The target is the UPF0102 protein AQF98_18285 from Bacteroidota.

Target sequence: MALHNDLGLEGEKIAKGYLEQRGYEILEENWAFGKAEIDLIAYSHKKLIFVEVKTRSNISFGMPEDFVDLAKQKQMEIAANEYIELMDHQGEIRFDIVAIVFDKQNKYTINHIEDAFWPY

Starting minibinder: MRRRRKRGGAAARAFDAIADLFLARLEAMPNPSAGEITRLQRGVVKAMRANGFDMDDAVELVLILRERLEELRRR

In silico complex, binder last:
């Protein structure tokens, strides 16, 4: 009915463009396996990179880890494992955060945190 | 269609043959479901591996198919 909050969708488009401009190939957007979902899946330098996009307006960000709790990390790992099997990927993987903060004028800043979390 | 990697003649012909096969299959699917797209993608990866192509090549073909899918949906 009313416009859903498209800030997240706009943020994902911005993150995609940002990554593409840096040579990442975007393989998937909003890839799901069951209830688990990954915002973007990219491929770069023989790595599969699973990206969580965080969007906010007029908020200072804390540490990147503060935006992806353990439950979300587990969900991302489940979906990532299925995608690794789908692509038969034998190489390295990485989990990134791309944080996008909008101001009142719809301008934004981007903070890309590579390797933001990993179970080891 | 943008060339991203140079291939020798036999490899180029093999890549193109696999791409043509999966593009034709995609075009034969009216409004494919997520599951159908996943099965197509799995088939691509399997075919590429069976023909000696690496992950870089498989990713290129997956991206070609995704571009075509977007084109078909925008008509």
């Amino acid at each position: 009915m009313a416009l859903h909050n498209d800030l997240g969708l706009e943020g994902e488009k911005i993150a995609k463009g940002y990554l593409e401009q840096r040579g990442y190939e975007i393989l998937e957007e909003n890839w799901a396996f069951g209830k688990a979902e990954i915002d973007l899946i990219a491929y770069s330098h023989k790595k599969l990179i699973f990206v969580e996009v965080k969007t906010r307006s007029n908020i200072s960000f804390g540490m990147p880890e503060d935006f992806v709790d353990l439950a979300k990390q587990k969900q991302m790992e489940i979906a990532a494992n299925e995608y690794i099997e789908l692509m038969d990927h034998q190489g390295e993987i990485r989990f990134d955060i791309v944080a996008i903060v909008f101001d009142k004028q719809n301008k934004y800043t981007i903070n890309h945190i590579e390797d933001a979390f990993w179970p080891y | 269609m943008r060339r991203r990697r140079k291939r020798g003649g036999a490899a180029a012909r093999a890549f193109d043959a696999i791409a043509d096969l999966f593009l034709a299959r995609l075009e034969a699917m009216p409004n494919p479901s997520a599951g159908e797209i996943t099965r197509l993608q799995r088939g691509v990866v399997k075919a590429m591996r069976a023909n000696g192509f690496d992950m870089d090549d498989a990713v290129e073909l997956v991206l070609i198919l995704r571009e075509r899918l977007e084109e078909l949906r925008r008509r």

All structures here are computed, and the effect of each swap is inferred from those predictions rather than measured.

## Round 1: Asp54Pro and Leu63Gln

With Asp54Pro and Leu63Gln in place, predicted binding falls, so the starting design remains the reference. Leu63, on binder helix 3, rests against target Glu25 and Leu27, while the binder's loop residue Asp54 grazes target Lys46. The variant cannot be placed reliably. A polar glutamine may suit Leu27 poorly, or proline may strain the loop.

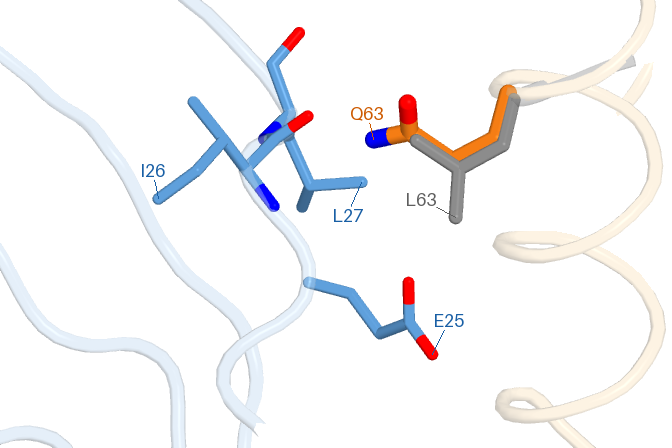
Leu63Gln laid onto the reference pose near target Glu25, Ile26 and Leu27, with the old side chain gray, the new one orange and target residues blue. In every panel, a dashed line is a polar contact in that particular model; only those that persist from model to model count as bonds in the text.

## Round 2: Leu63Phe and Arg66Ala

With Leu63Phe and Arg66Ala, the binder's modelled hold on the target loosens. In the reference, Arg66 on helix 3 hydrogen-bonds to the backbone of target Leu27 and forms a salt bridge with target Glu28. Alanine's side chain can do neither, and phenylalanine may be too bulky for Leu63's spot. The variant's position is uncertain, and either swap could be responsible.

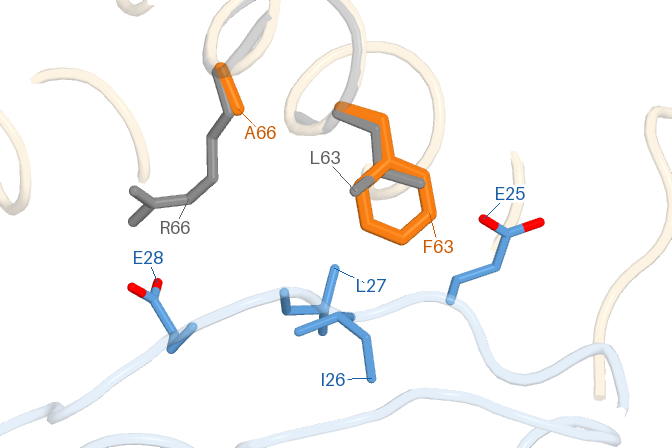
Leu63Phe and Arg66Ala laid onto the reference pose beside target Glu25, Leu27 and Glu28.

## Round 3: Leu21Glu and Ala34Gln

Together, Leu21Glu and Ala34Gln push predicted binding sharply upward, and this variant becomes the reference. Position 21, on binder helix 1, has no lasting target contact before or after. On helix 2, Gln34 just reaches target Trp31, where alanine had no partner. The longer side chain may extend the interface, but so light a touch hardly explains the gain, and neither swap can be credited alone.

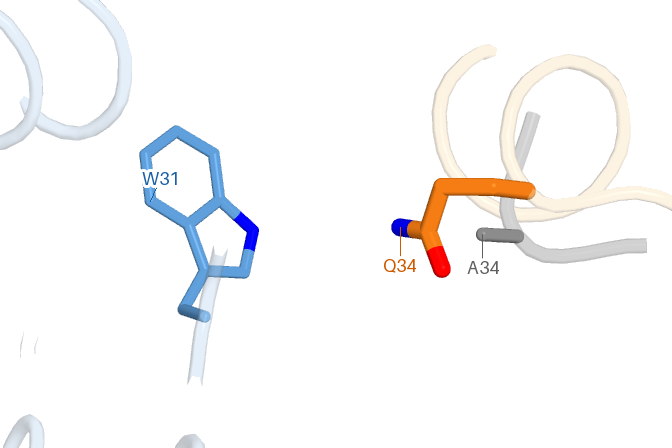
Ala34Gln beside target Trp31.

## Round 4: Arg39Glu

Modelling suggests that, with Arg39Glu, the binder gains affinity, and the swap is kept. Neither side chain at this helix 2 position consistently meets the target, so contacts offer no explanation. One possibility is that glutamate eases repulsion within an arginine-rich binder.

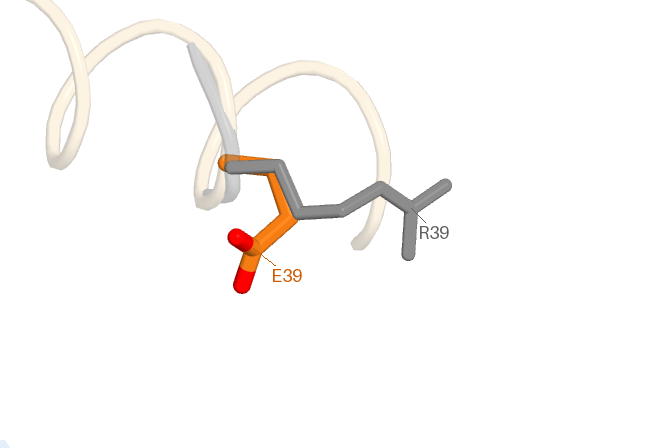
Arg39Glu, with no target residue near enough to draw.

## Round 5: Asp56Trp

With Asp56Trp in place, predicted binding falls steeply. Asp56, on binder helix 3, hydrogen-bonds to target Tyr43 and pairs with the positive charge of target Lys46. Tryptophan replaces that compact carboxylate with a large neutral ring system, which may be why no dependable binding mode emerges.

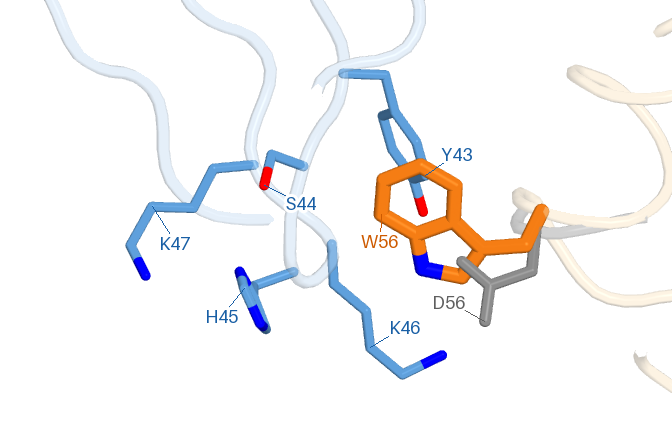
Asp56Trp laid onto the reference pose near target Tyr43, His45 and Lys46.

## Round 6: Gln41Leu and Met55Glu

With Gln41Leu and Met55Glu, the computed hold is about unchanged, and neither swap is kept. Gln41, on binder helix 2, hydrogen-bonds to target Tyr83 and leans on target Met87; leucine only brushes target Glu28 and Leu86. Met55, on binder helix 3, nestles among target Tyr43, Met87 and His89. Glutamate loses Met87 but stays against both rings and hydrogen-bonds to His89. Binder Val59 also slips off target Leu27. The new bond may offset these losses.

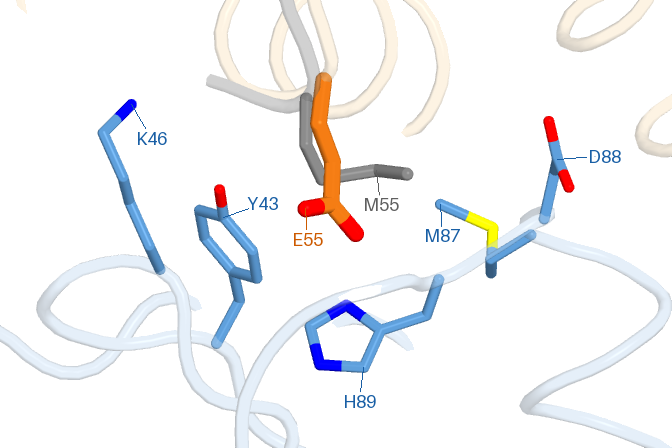
Met55Glu among target Tyr43, Lys46, Met87 and His89.

## Round 7: Arg49Glu

Arg49Glu pushes expected binding far downward. Arg49, on binder helix 2, lies against target Asp88, forming a salt bridge with its side chain and a hydrogen bond to its backbone. Glutamate still touches Asp88, but now two negative charges meet, the likely cause of the drop. Elsewhere, binder Met55 loses target His89, and a new salt bridge from binder Arg66 to target Glu29 does not rescue the design.

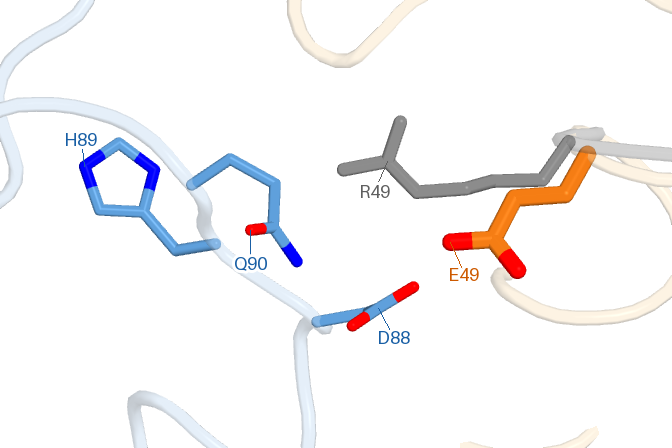
Arg49Glu beside target Asp88, His89 and Gln90.

## Round 8: Arg49His and Met55Val

Modelling suggests that, with Arg49His and Met55Val, the binder loses much of its affinity. Its placement becomes unreliable, so the new contacts are unknown. Histidine, shorter and mostly neutral, is probably a poor partner for target Asp88, while the short, branched valine may not span target Tyr43, Met87 and His89.

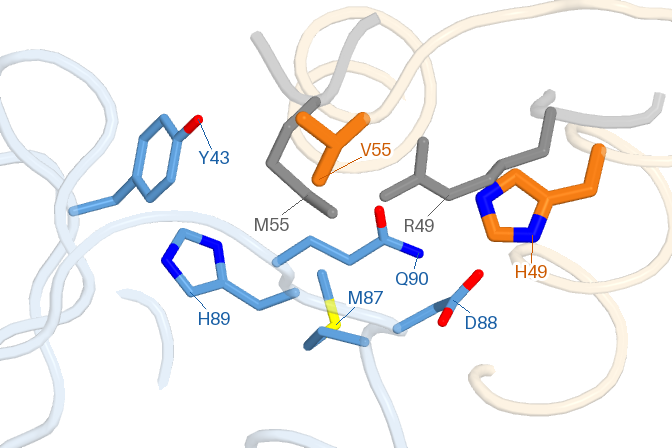
Arg49His and Met55Val near target Tyr43, Met87, Asp88 and His89.

## Round 9: Gln41Tyr

With Gln41Tyr in place, computed binding drops heavily. Tyrosine gives up glutamine's contacts with target Tyr83 and Met87 and merely skims target Leu27 and Glu28. Binder Val59 loses Leu27, and binder Arg66 loses its Glu28 salt bridge and nears the positive target Lys16. Added contact with target Trp31 and Glu29 does not compensate. Since leucine is tolerated in round 6's pair, the ring's bulk may be the problem.

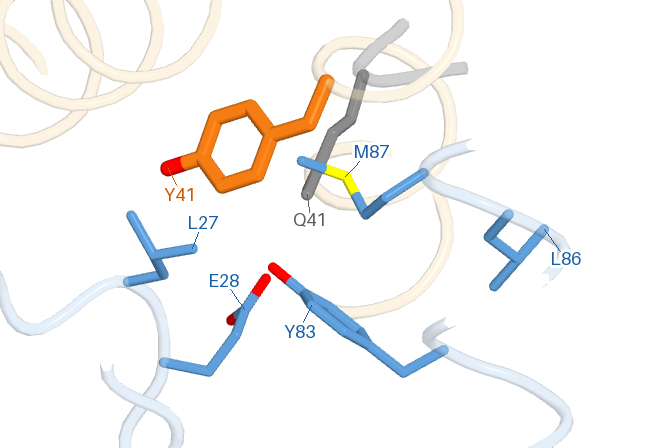
Gln41Tyr among target Leu27, Glu28, Tyr83 and Met87.

## Round 10: Val59Tyr

With Val59Tyr, the predicted hold loosens greatly. Val59, on binder helix 3, sits against target Leu27 and Tyr43. Tyrosine keeps both, reaches target Met87 and hydrogen-bonds to target His89. However, binder Met55 loses Tyr43 and Met87, and binder Gln41 loses its bond to target Tyr83. The larger residue seems to win contacts by crowding out its neighbor.

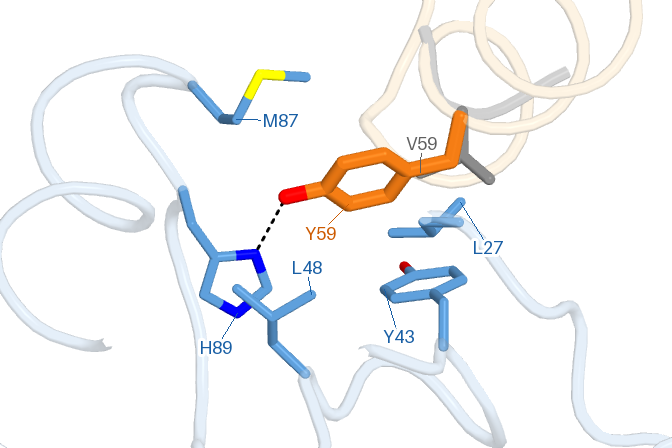
Val59Tyr among target Leu27, Tyr43, Met87 and His89.

## Round 11: Arg42Leu

Arg42Leu sends modelled binding sharply downward. In the reference, Arg42 on helix 2 lies along target Leu86. Leucine looks like a natural partner for that greasy side chain, yet the variant finds no convincing placement. Charge may matter here, since Arg42 forms a salt bridge with target Glu82 in the starting design.

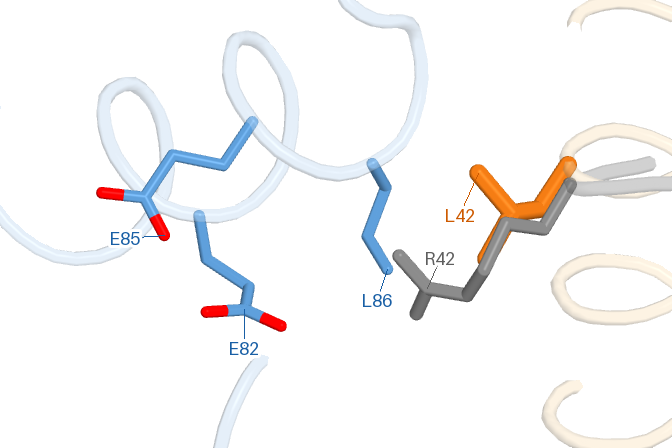
Arg42Leu near target Glu82, Glu85 and Leu86.

## Round 12: Arg49Asn and Asp56Tyr

Modelling suggests that Arg49Asn and Asp56Tyr cost the binder a great deal of affinity. No trustworthy arrangement emerges. The swaps remove the charges that pair with target Asp88 and Lys46, respectively, and either loss could contribute, in line with rounds 5 and 7.

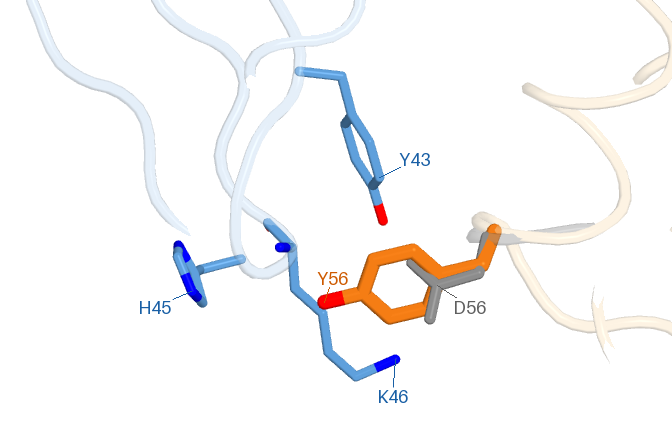
Asp56Tyr laid onto the reference pose beside target Tyr43, His45 and Lys46.

## Round 13: Met55His

With Met55His in place, predicted binding falls a long way. Histidine retains target Tyr43, Met87 and His89 and adds a hydrogen bond to His89. Farther off, the binder gains contacts with target Lys16, Trp31 and Ala32, but its Gln41 leaves target Tyr83 and Met87, and its Val59 leaves target Leu27. A rigid ring may change how the whole binder sits.

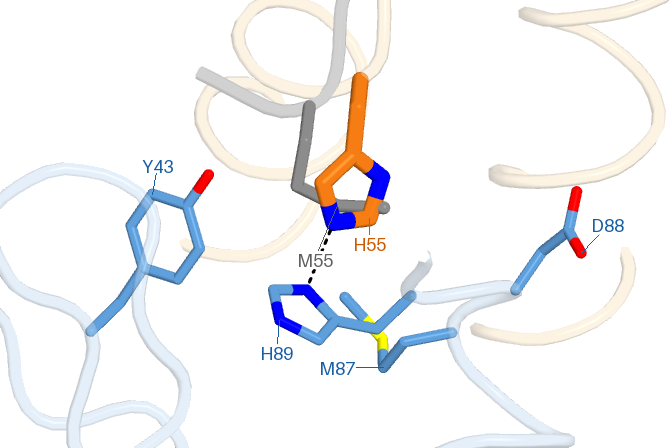
Met55His among target Tyr43, Met87 and His89.

## Round 14: Met55Phe

With Met55Phe, the modelled hold becomes much looser. Phenylalanine touches the same target residues as methionine. Binder Gln41 and Val59 again lose target Tyr83 and Leu27, respectively, while binder Thr38 and Arg66 pick up target Trp31 and Leu27. Similar losses are tolerated in round 6, so they are not a full explanation. Position 55 may simply need flexibility more than greasiness.

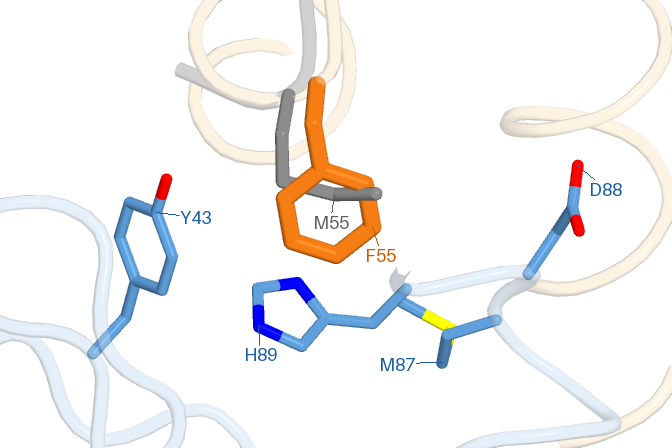
Met55Phe among target Tyr43, Met87 and His89.

## Round 15: Val44Ala and Met48Leu

Val44Ala and Met48Leu push predicted binding upward, and both join the reference. Neither helix 2 position has a persistent target contact, before or after. Instead, binder Arg49 gains a hydrogen bond to the backbone of target Met87, and binder Arg66 settles against target Leu27, though near the like-charged Lys16. Binder Gln41 lets go of target Tyr83 and Met87. The pair may act indirectly, by adjusting the binder's own packing.

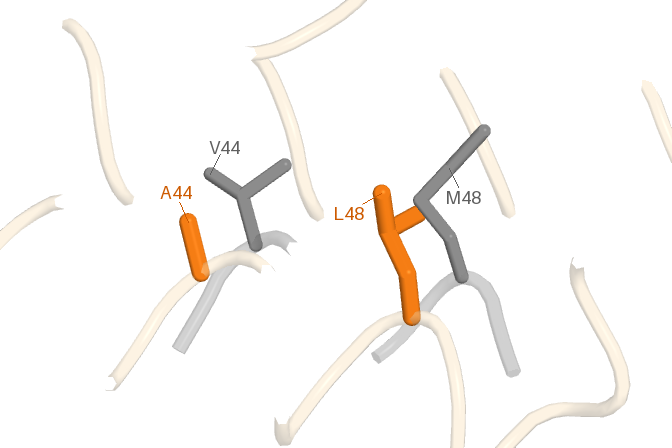
Val44Ala and Met48Leu, with no target residue near enough to draw.

## Round 16: Asp56Gln and Ala58Glu

Modelling suggests that, with Asp56Gln and Ala58Glu, affinity falls steeply. The binder's position is again uncertain. Glutamine lacks the charge that pairs with target Lys46, and on binder helix 3, glutamate puts a larger, charged group where Ala58 lightly meets the nonpolar target Met87. Either could do the damage.

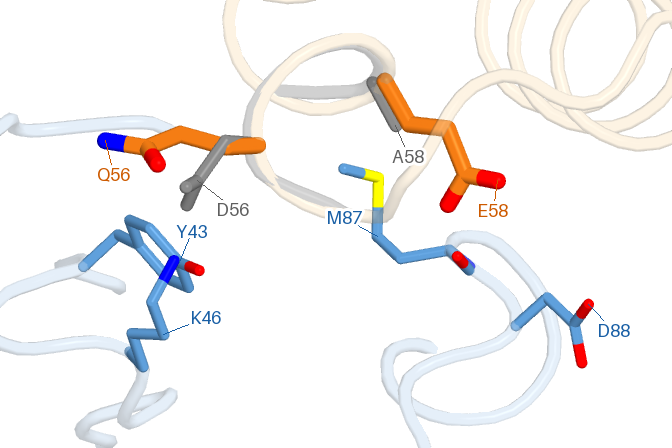
Asp56Gln and Ala58Glu laid onto the reference pose near target Tyr43, Lys46, Met87 and Asp88.

## What this target wants

The best design is round 15's, predicted to bind far better than the start and with a confidently modelled interface. It carries Leu21Glu, Ala34Gln, Arg39Glu, Val44Ala and Met48Leu.

Final sequence: MRRRRKRGGAAARAFDAIADEFLARLEAMPNPSQGEITELQRGAVKALRANGFDMDDAVELVLILRERLEELRRR

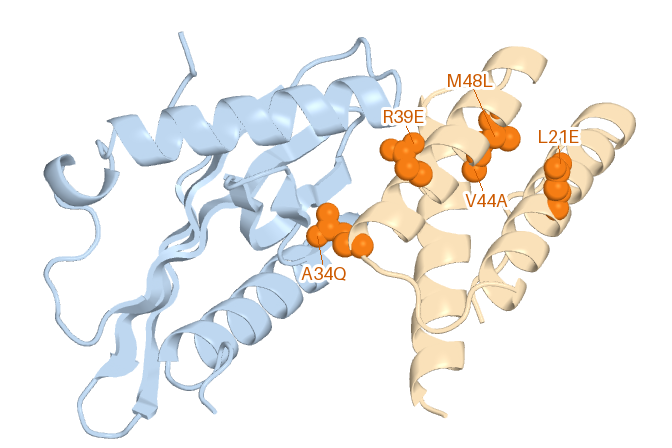
The final complex, with the target pale blue, the binder pale orange and side chains that differ from the start as orange spheres.

The predictions favor a binder whose helices 2 and 3 cover the target's Leu27, Tyr43, Leu86 and Met87 with modestly sized side chains: Thr38, Val45, Met55, Val59, Val62 and Leu63. Binder position 55 appears to suit a flexible, unbranched chain, and position 59 a small one.

Around that patch, they favor matched charges: binder Arg49 with target Asp88, binder Asp56 with target Lys46, binder Arg42 with target Glu82 and, less certainly, binder Arg66 with target Glu28 and Glu29. In the final model, binder Gln34 and Gln41 add hydrogen bonds to the target's Ala32 backbone and Glu28.

They disfavor removing or reversing those charges, and placing aromatic rings at binder positions 41, 55, 56 or 59, even when a ring adds contacts. The predicted gains come from leaving the central residues intact and changing positions at the rim or away from the target.